Side-chain swaps in a nanobody directed at a DUF4286 protein

The target is a DUF4286 domain-containing protein from Cyclobacteriaceae.

Target sequence: MIVYNITISVDRKIEGEFIRWMKDTYIPMVLNTGYFFDYRFLRLLNHPEEGEGVNFATQFYAETMEKMMGFENQQAHLVQEALEKRFQGEFVFFRSLLESVD

Starting nanobody sequence: QWQLVESGGGLVQAGGSLRLSCTASGFFDGVQLMGWYRQTAGNEREWVAAILDSGTTYYADSVKGRFTISRDNAKNTVYLQMNSLKPEDTAVYYCAAPLEWYGKGSGPYDYWGQGTPVTVSS

All structures and outcomes here are computed predictions, not experimental measurements.

The first round swaps binder tyrosine 59 to phenylalanine in CDR2 (numbering runs sequentially along each chain). The starting design has no reliable pose, so its contacts are unknown. The variant is predicted to bind about as strongly as the start, which remains the parent sequence, the best design so far. Phe59 makes no lasting contact with the target.

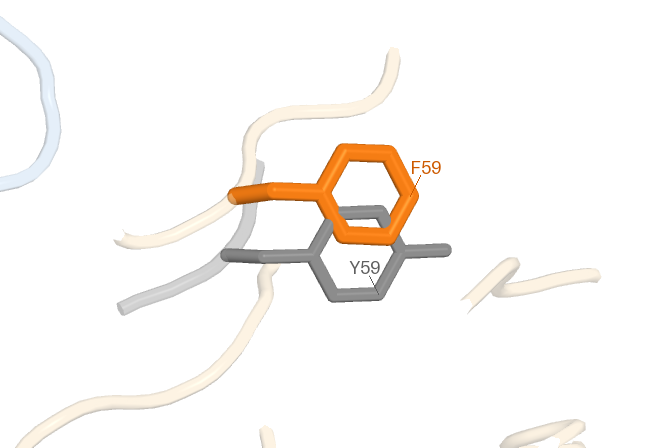
Tyrosine 59 to phenylalanine, with the old side chain gray and the new one orange; target residues, blue in close-ups, are too distant to appear here. Throughout, dashed lines are the polar contacts of just the one model drawn; the text follows the consensus of the predictions, so the two can differ.

Round two pairs tyrosine 59 to tryptophan with glycine 103 to alanine in CDR3. Computed scoring places the pair level with the parent sequence, and neither is kept. Trp59 finds no steady partner, and Ala103 only grazes target Val92.

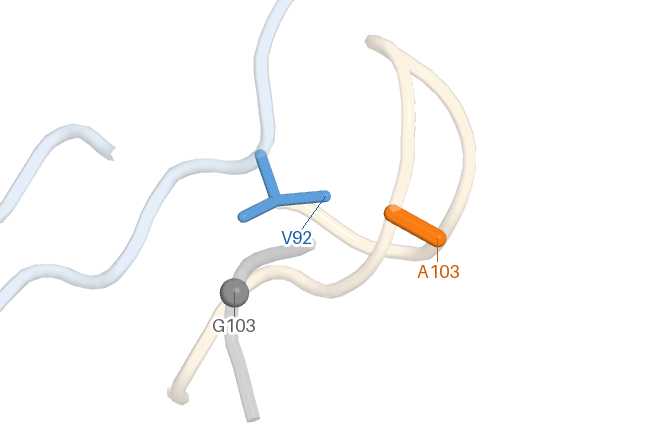
Glycine 103 to alanine near target Val92, with the old binder overlaid on the new pose.

Round three swaps glycine 107 to aspartate, adding a negative charge to CDR3. Predicted affinity stays about level, and the parent sequence stands. The pose remains uncertain, so no contact can be interpreted.

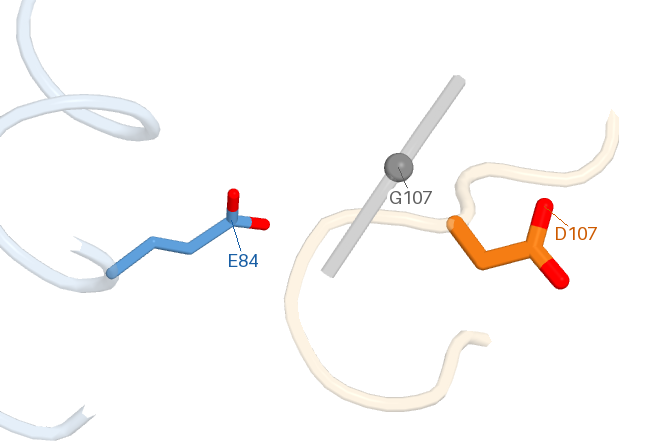
Glycine 107 to aspartate, shown with target Glu84.

Round four combines tyrosine 58 to histidine in CDR2 with glycine 103 to alanine. This binder is expected to bind much as the parent sequence does and is set aside. It too cannot be placed reliably on the target.

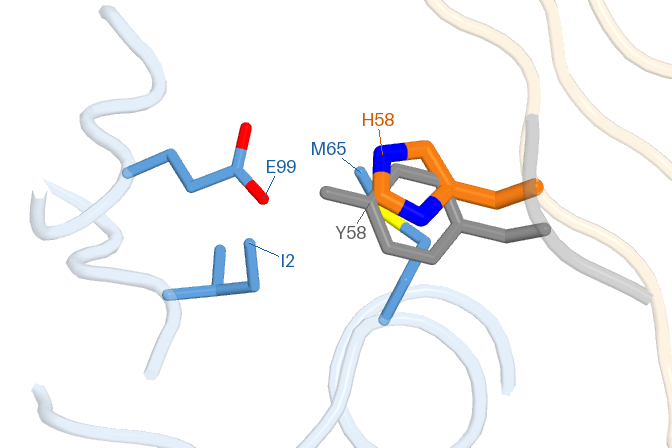
Tyrosine 58 to histidine, shown with target Ile2, Met65 and Glu99.

Round five swaps threonine 56 to arginine, at another CDR2 position whose contacts are unknown. Computed scoring places it above the parent sequence, which it replaces. Arg56 forms a salt bridge with Glu99 on a target strand. Its long, positive side chain plausibly helps settle the binder by reaching an acid that threonine cannot pair with in this way.

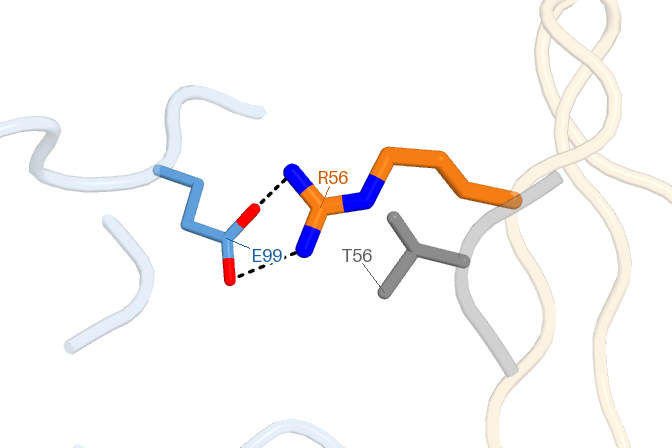
Threonine 56 to arginine, shown with target Glu99.

Round six swaps glutamine 32 to leucine in CDR1, where Gln32 hydrogen-bonds to the backbone of target Leu97. Modelled affinity stays roughly level, so the parent sequence keeps glutamine. Leu32 has no steady contact here, and binder Arg45 loses its hydrogen bond to target Asn73. Neither bond seems decisive in this setting.

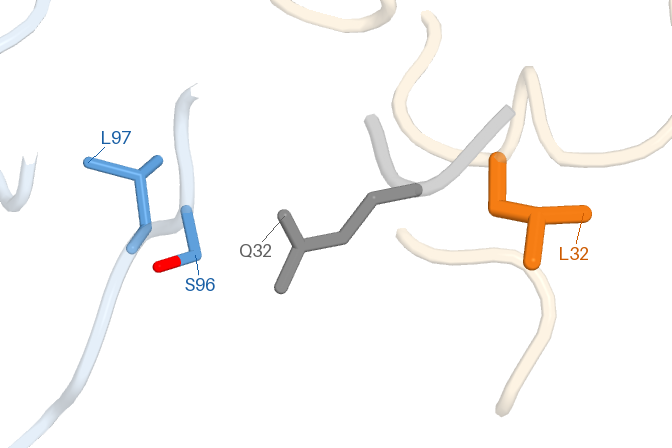
Glutamine 32 to leucine, shown with target Ser96 and Leu97.

Round seven swaps glycine 105 to leucine and serine 106 to tyrosine in CDR3. Both old residues brush target Glu84, with Gly105 also near target Phe91 and Ser106 near target Gln88. Predicted binding is about as strong as before, and the pair is dropped. Leu105 rests against target Phe93, while Tyr106 has no regular partner. Binder Asp61 gains a backbone hydrogen bond to target Glu66, but binder Arg45 loses its bond to target Asn73, so gains and losses may cancel.

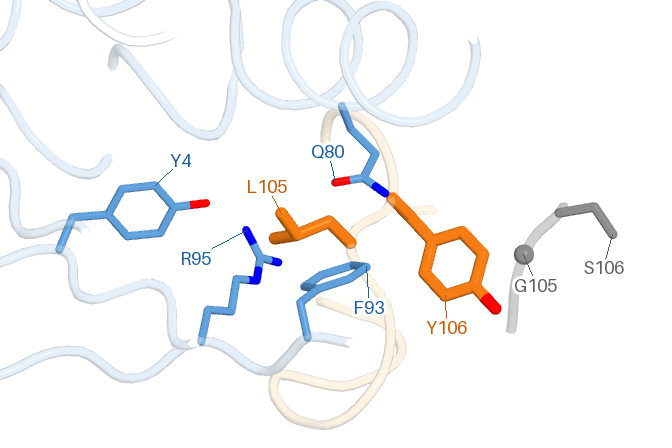
Glycine 105 to leucine and serine 106 to tyrosine near target Tyr4, Gln80, Phe93 and Arg95, with the old binder overlaid on the new pose.

Round eight swaps proline 98 to glutamate and leucine 99 to tyrosine in CDR3. Both old residues lie against target Glu72; the Pro98 backbone also bonds to target Arg95, and Leu99 touches target Leu97. Computed scoring puts the variant level with the parent sequence, which stays. Glu98 forms a salt bridge with target Arg95 but sits close to the negative Glu72, so repulsion may offset attraction. Tyr99 makes no steady contact, and binder Asp61 again gains its backbone bond to target Glu66.

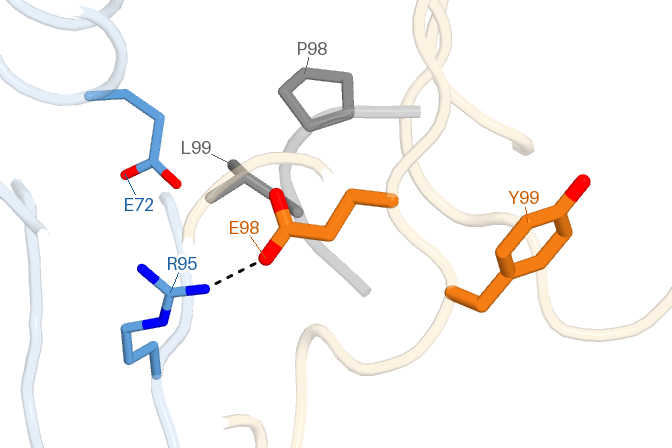
Proline 98 to glutamate and leucine 99 to tyrosine near target Glu72 and Arg95, with the old binder overlaid on the new pose.

Round nine swaps glycine 105 to glutamate, where glycine skims target Glu84 and Phe91. Expected affinity hardly moves, and the swap is not retained. Glu105 engages nothing consistently, while binder Arg45 loses its bond to target Asn73 and binder Pro98 its packing against target Glu72. The contacts do not explain why these losses cost so little.

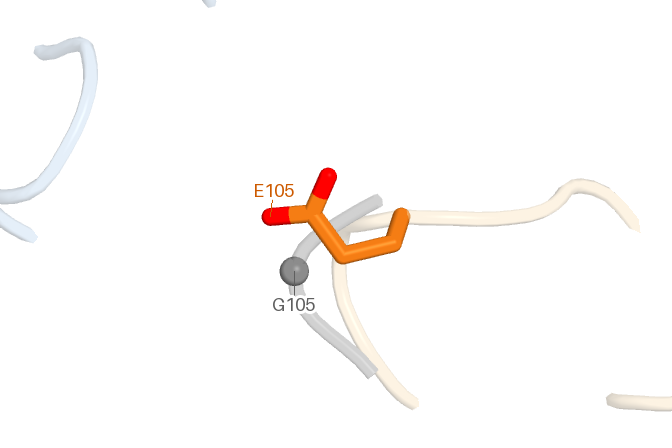
Glycine 105 to glutamate, with the old binder overlaid on the new pose and no target residue near enough to draw.

Round ten swaps glycine 103 to serine. Gly103 shares a backbone-to-backbone hydrogen bond with target Phe93. This binder is predicted to bind about as well as the parent sequence, which is unchanged. Ser103 only brushes Phe93, and binder Leu99 comes away from target Glu72, suggesting that the lost contacts are dispensable here.

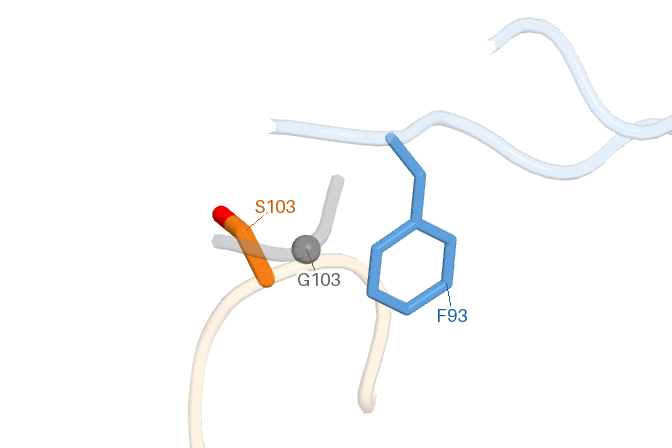
Glycine 103 to serine, shown with target Phe93.

Round eleven swaps proline 98 to serine and glutamate 100 to asparagine. Pro98 contacts target Glu72 and Arg95, while Glu100 scarcely reaches Arg95. Computed scoring places the pair above the parent sequence, and both swaps are carried forward. Ser98 hydrogen-bonds to target Arg95, and Asn100 lies against target Phe94 while pairing its backbone with that of Arg95.

Nearby, binder Leu99 trades its packing against target Glu72 and Leu97 for a backbone bond to Arg95. Binder Tyr102 gains a hydrogen bond to target Glu84 and binder Gln32 settles against target Leu97, although binder Tyr58 loses its bond to target Glu99. Removing a rigid proline or a charge may let CDR3 align better with the target strand, but neither swap can be credited alone.

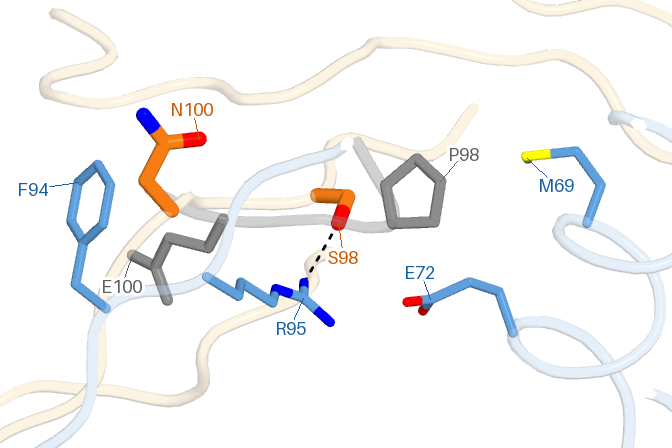
Proline 98 to serine and glutamate 100 to asparagine, shown with target Met69, Glu72, Phe94 and Arg95.

Round twelve swaps glutamine 32 to proline, where glutamine now rests on target Leu97. Predicted affinity sinks far below that of the parent sequence, and the swap is rejected. Pro32 has no stable contact and the pose shifts. Binder Ser98 loses its bond to target Arg95, and binder Asn100 and Trp101 leave target Phe94. Trp101 moves onto target Leu97 and binder Tyr58 regains its bond to target Glu99, evidently without compensating. Proline restricts the backbone and lacks an amide hydrogen, so it may distort CDR1 and displace CDR3 in turn.

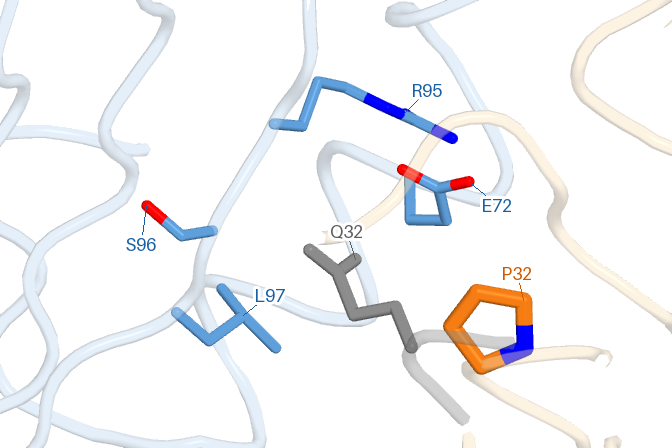
Glutamine 32 to proline, shown with target Glu72, Arg95, Ser96 and Leu97.

Round thirteen swaps leucine 33 to tryptophan in CDR1, where Leu33 leans on Met69 of a target helix. This binder is predicted to bind more strongly and becomes the parent sequence. Trp33 covers both target Met69 and Glu72, and its broad ring probably fills space that leucine leaves open. Binder Gln32 also gains packing against target Arg95 and a bond to its backbone, while framework Tyr37 hydrogen-bonds to the backbone of target Met69.

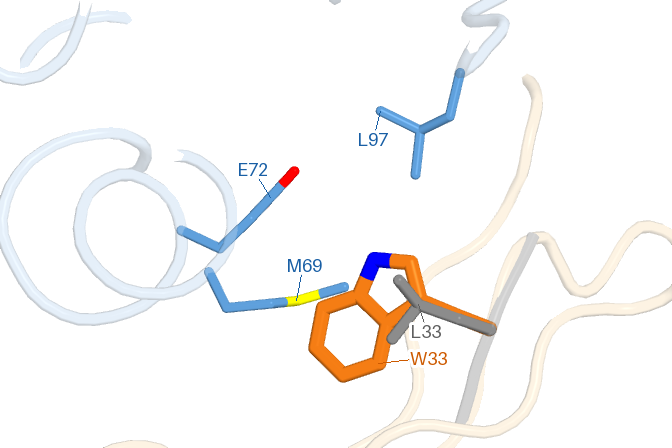
Leucine 33 to tryptophan, shown with target Met69, Glu72 and Leu97.

Round fourteen swaps tryptophan 33 to phenylalanine, changing the ring that lies over target Met69 and Glu72. Computed scoring places it below the parent sequence, so tryptophan stays. Phe33 keeps both partners and adds target Leu97. Binder Arg45 and Ala50 gain packing against target Asn73 and Met69 respectively, binder Tyr58 loses it against target Glu99, and the bond from binder Gln32 moves from the backbone of target Arg95 to that of Ser96. These contacts do not clearly explain the drop, though the smaller ring, with no hydrogen-bond donor, may fit less well.

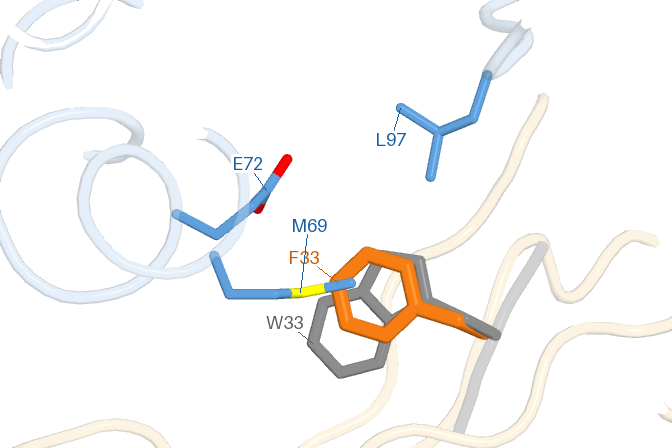
Tryptophan 33 to phenylalanine, shown with target Met69, Glu72 and Leu97.

Round fifteen swaps tyrosine 102 to valine and aspartate 110 to arginine in CDR3. Tyr102 nestles against target Glu84, Phe91 and Phe93, hydrogen-bonds to Glu84 and pairs backbones with Phe93; Asp110 has no steady partner. Modelled affinity falls below that of the parent sequence, and both swaps are discarded. Val102 retains only the Phe93 contacts. Arg110 packs against target Glu72, forms a salt bridge with it and bonds to its backbone. Losing the tyrosine probably outweighs these gains, although neither swap is tested alone.

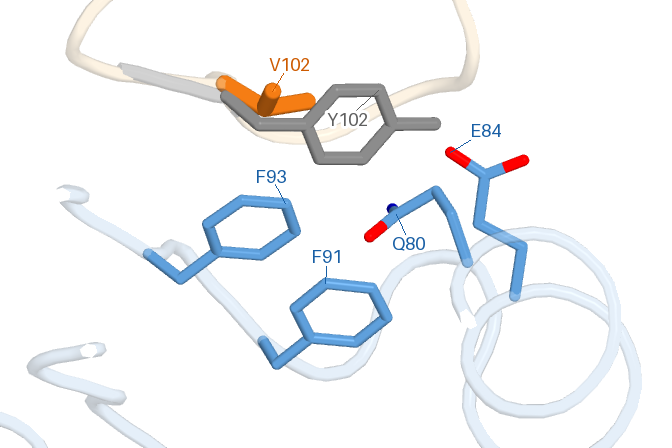
Tyrosine 102 to valine, shown with target Gln80, Glu84, Phe91 and Phe93.

Round sixteen again swaps glutamine 32 to leucine. Gln32 now lies against target Arg95 and Leu97 and hydrogen-bonds to both the side chain and backbone of Arg95. This binder is expected to bind more strongly and takes over as the parent sequence. Leu32 keeps the packing without the hydrogen bonds, binder Ala50 meets target Met69, and binder Tyr58 loses its packing against target Glu99. Leucine plausibly suits target Leu97 and the hydrocarbon stem of Arg95. The same swap is neutral in round six, so its benefit appears to depend on the intervening changes at binder positions 33, 98 and 100.

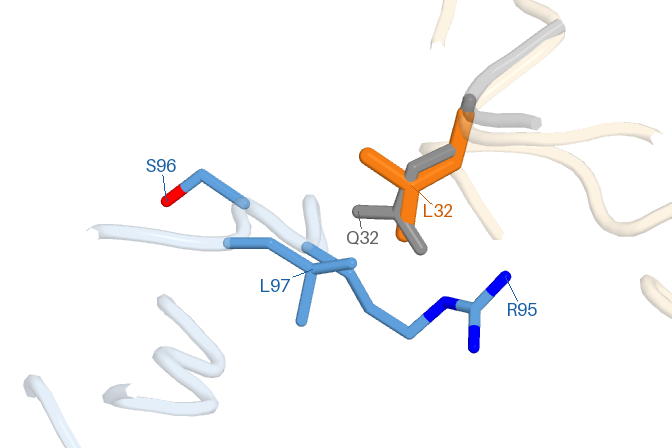
Glutamine 32 to leucine, shown with target Arg95, Ser96 and Leu97.

Round seventeen swaps tryptophan 33 to serine. Here Trp33 covers target Met69 and Glu72 and also hydrogen-bonds to Glu72. Computed scoring places the variant far below the parent sequence, which is retained. Ser33 hardly reaches target Met69, and binder Tyr37 loses its bond to that residue's backbone. A small polar group apparently cannot replace the ring's broad surface.

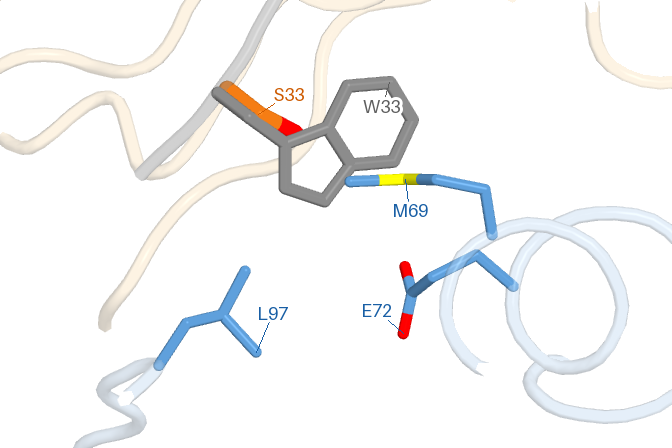
Tryptophan 33 to serine, shown with target Met69, Glu72 and Leu97.

Round eighteen swaps leucine 32 to tryptophan, where leucine sits against target Arg95 and Leu97. Predicted affinity drops below that of the parent sequence, so leucine remains. Trp32 keeps both partners and adds target Tyr4 and Ser96, but binder Ala50 parts from target Met69. The extra bulk may prop the neighbouring binder surface away from the helix.

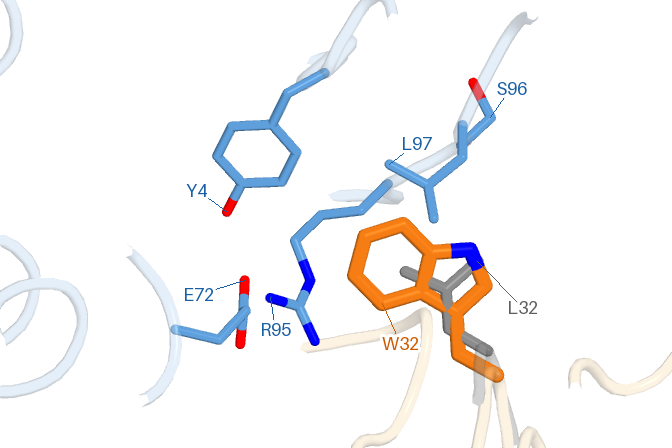
Leucine 32 to tryptophan, shown with target Tyr4, Glu72, Arg95, Ser96 and Leu97.

Round nineteen swaps tyrosine 109 to asparagine in CDR3, where Tyr109 touches target Gln80, Phe93 and Arg95. This binder is predicted to bind about as strongly as the parent sequence, which keeps tyrosine. Asn109 still touches Gln80 and Phe93 and adds a hydrogen bond to Gln80, perhaps offsetting the lost ring. Binder Lys104 leaves target Gly89, and binder Asp110 approaches the like charge of target Glu72.

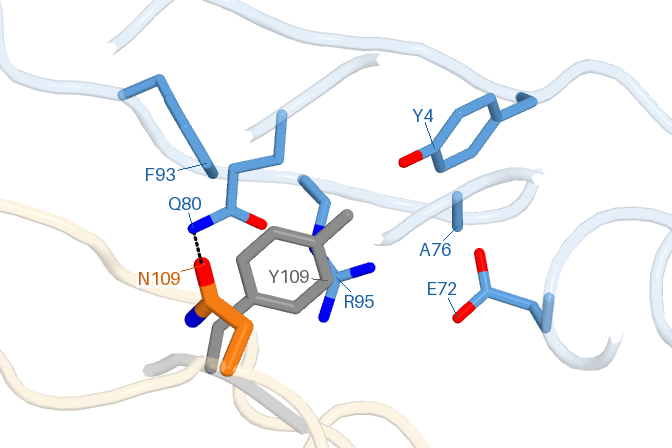
Tyrosine 109 to asparagine, shown with nearby target residues including Gln80, Phe93 and Arg95.

The best design overall is that of round sixteen, carrying Leu32, Trp33, Arg56, Ser98 and Asn100. It is predicted to bind far better than the start, with a confidently modelled interface.

Final nanobody sequence: QWQLVESGGGLVQAGGSLRLSCTASGFFDGVLWMGWYRQTAGNEREWVAAILDSGRTYYADSVKGRFTISRDNAKNTVYLQMNSLKPEDTAVYYCAASLNWYGKGSGPYDYWGQGTPVTVSS

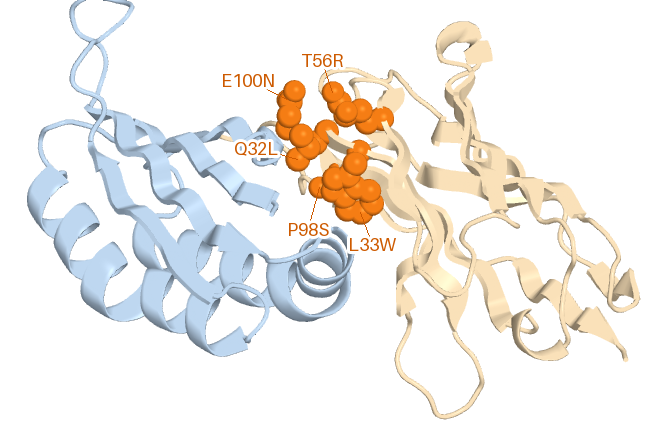
The final complex, with the target pale blue, the binder pale orange and side chains that differ from the start as orange spheres.

The predictions favor a binder that engages both the target strand from Phe93 to Leu97 and the helical face bearing Met69, Glu72 and Asn73. Along the strand, binder Asn100 and Tyr102 pair backbones with target Arg95 and Phe93. Neutral polar residues at binder positions 98 and 100 are favored as a pair, with Ser98 hydrogen-bonding to both target Glu72 and Arg95. Position 102 appears to suit tyrosine, which reaches the target's Phe91, Phe93 and Glu84 together.

In CDR1, the preference is for tryptophan at 33, over the helix, and a medium-sized hydrophobic residue at 32 once its neighbours are in place. Framework Tyr37, Arg45, Trp47 and Trp112 also contact the helical face, though none is varied. Arginine is favored at binder position 56, but its salt bridge is not among the final contacts, where binder Tyr58 bonds to target Glu99.

The swaps tried at binder positions 103, 105, 106 and 109 make little predicted difference. The predictions argue against proline or tryptophan at 32, smaller residues at 33, and giving up Tyr102 in exchange for a salt bridge from position 110.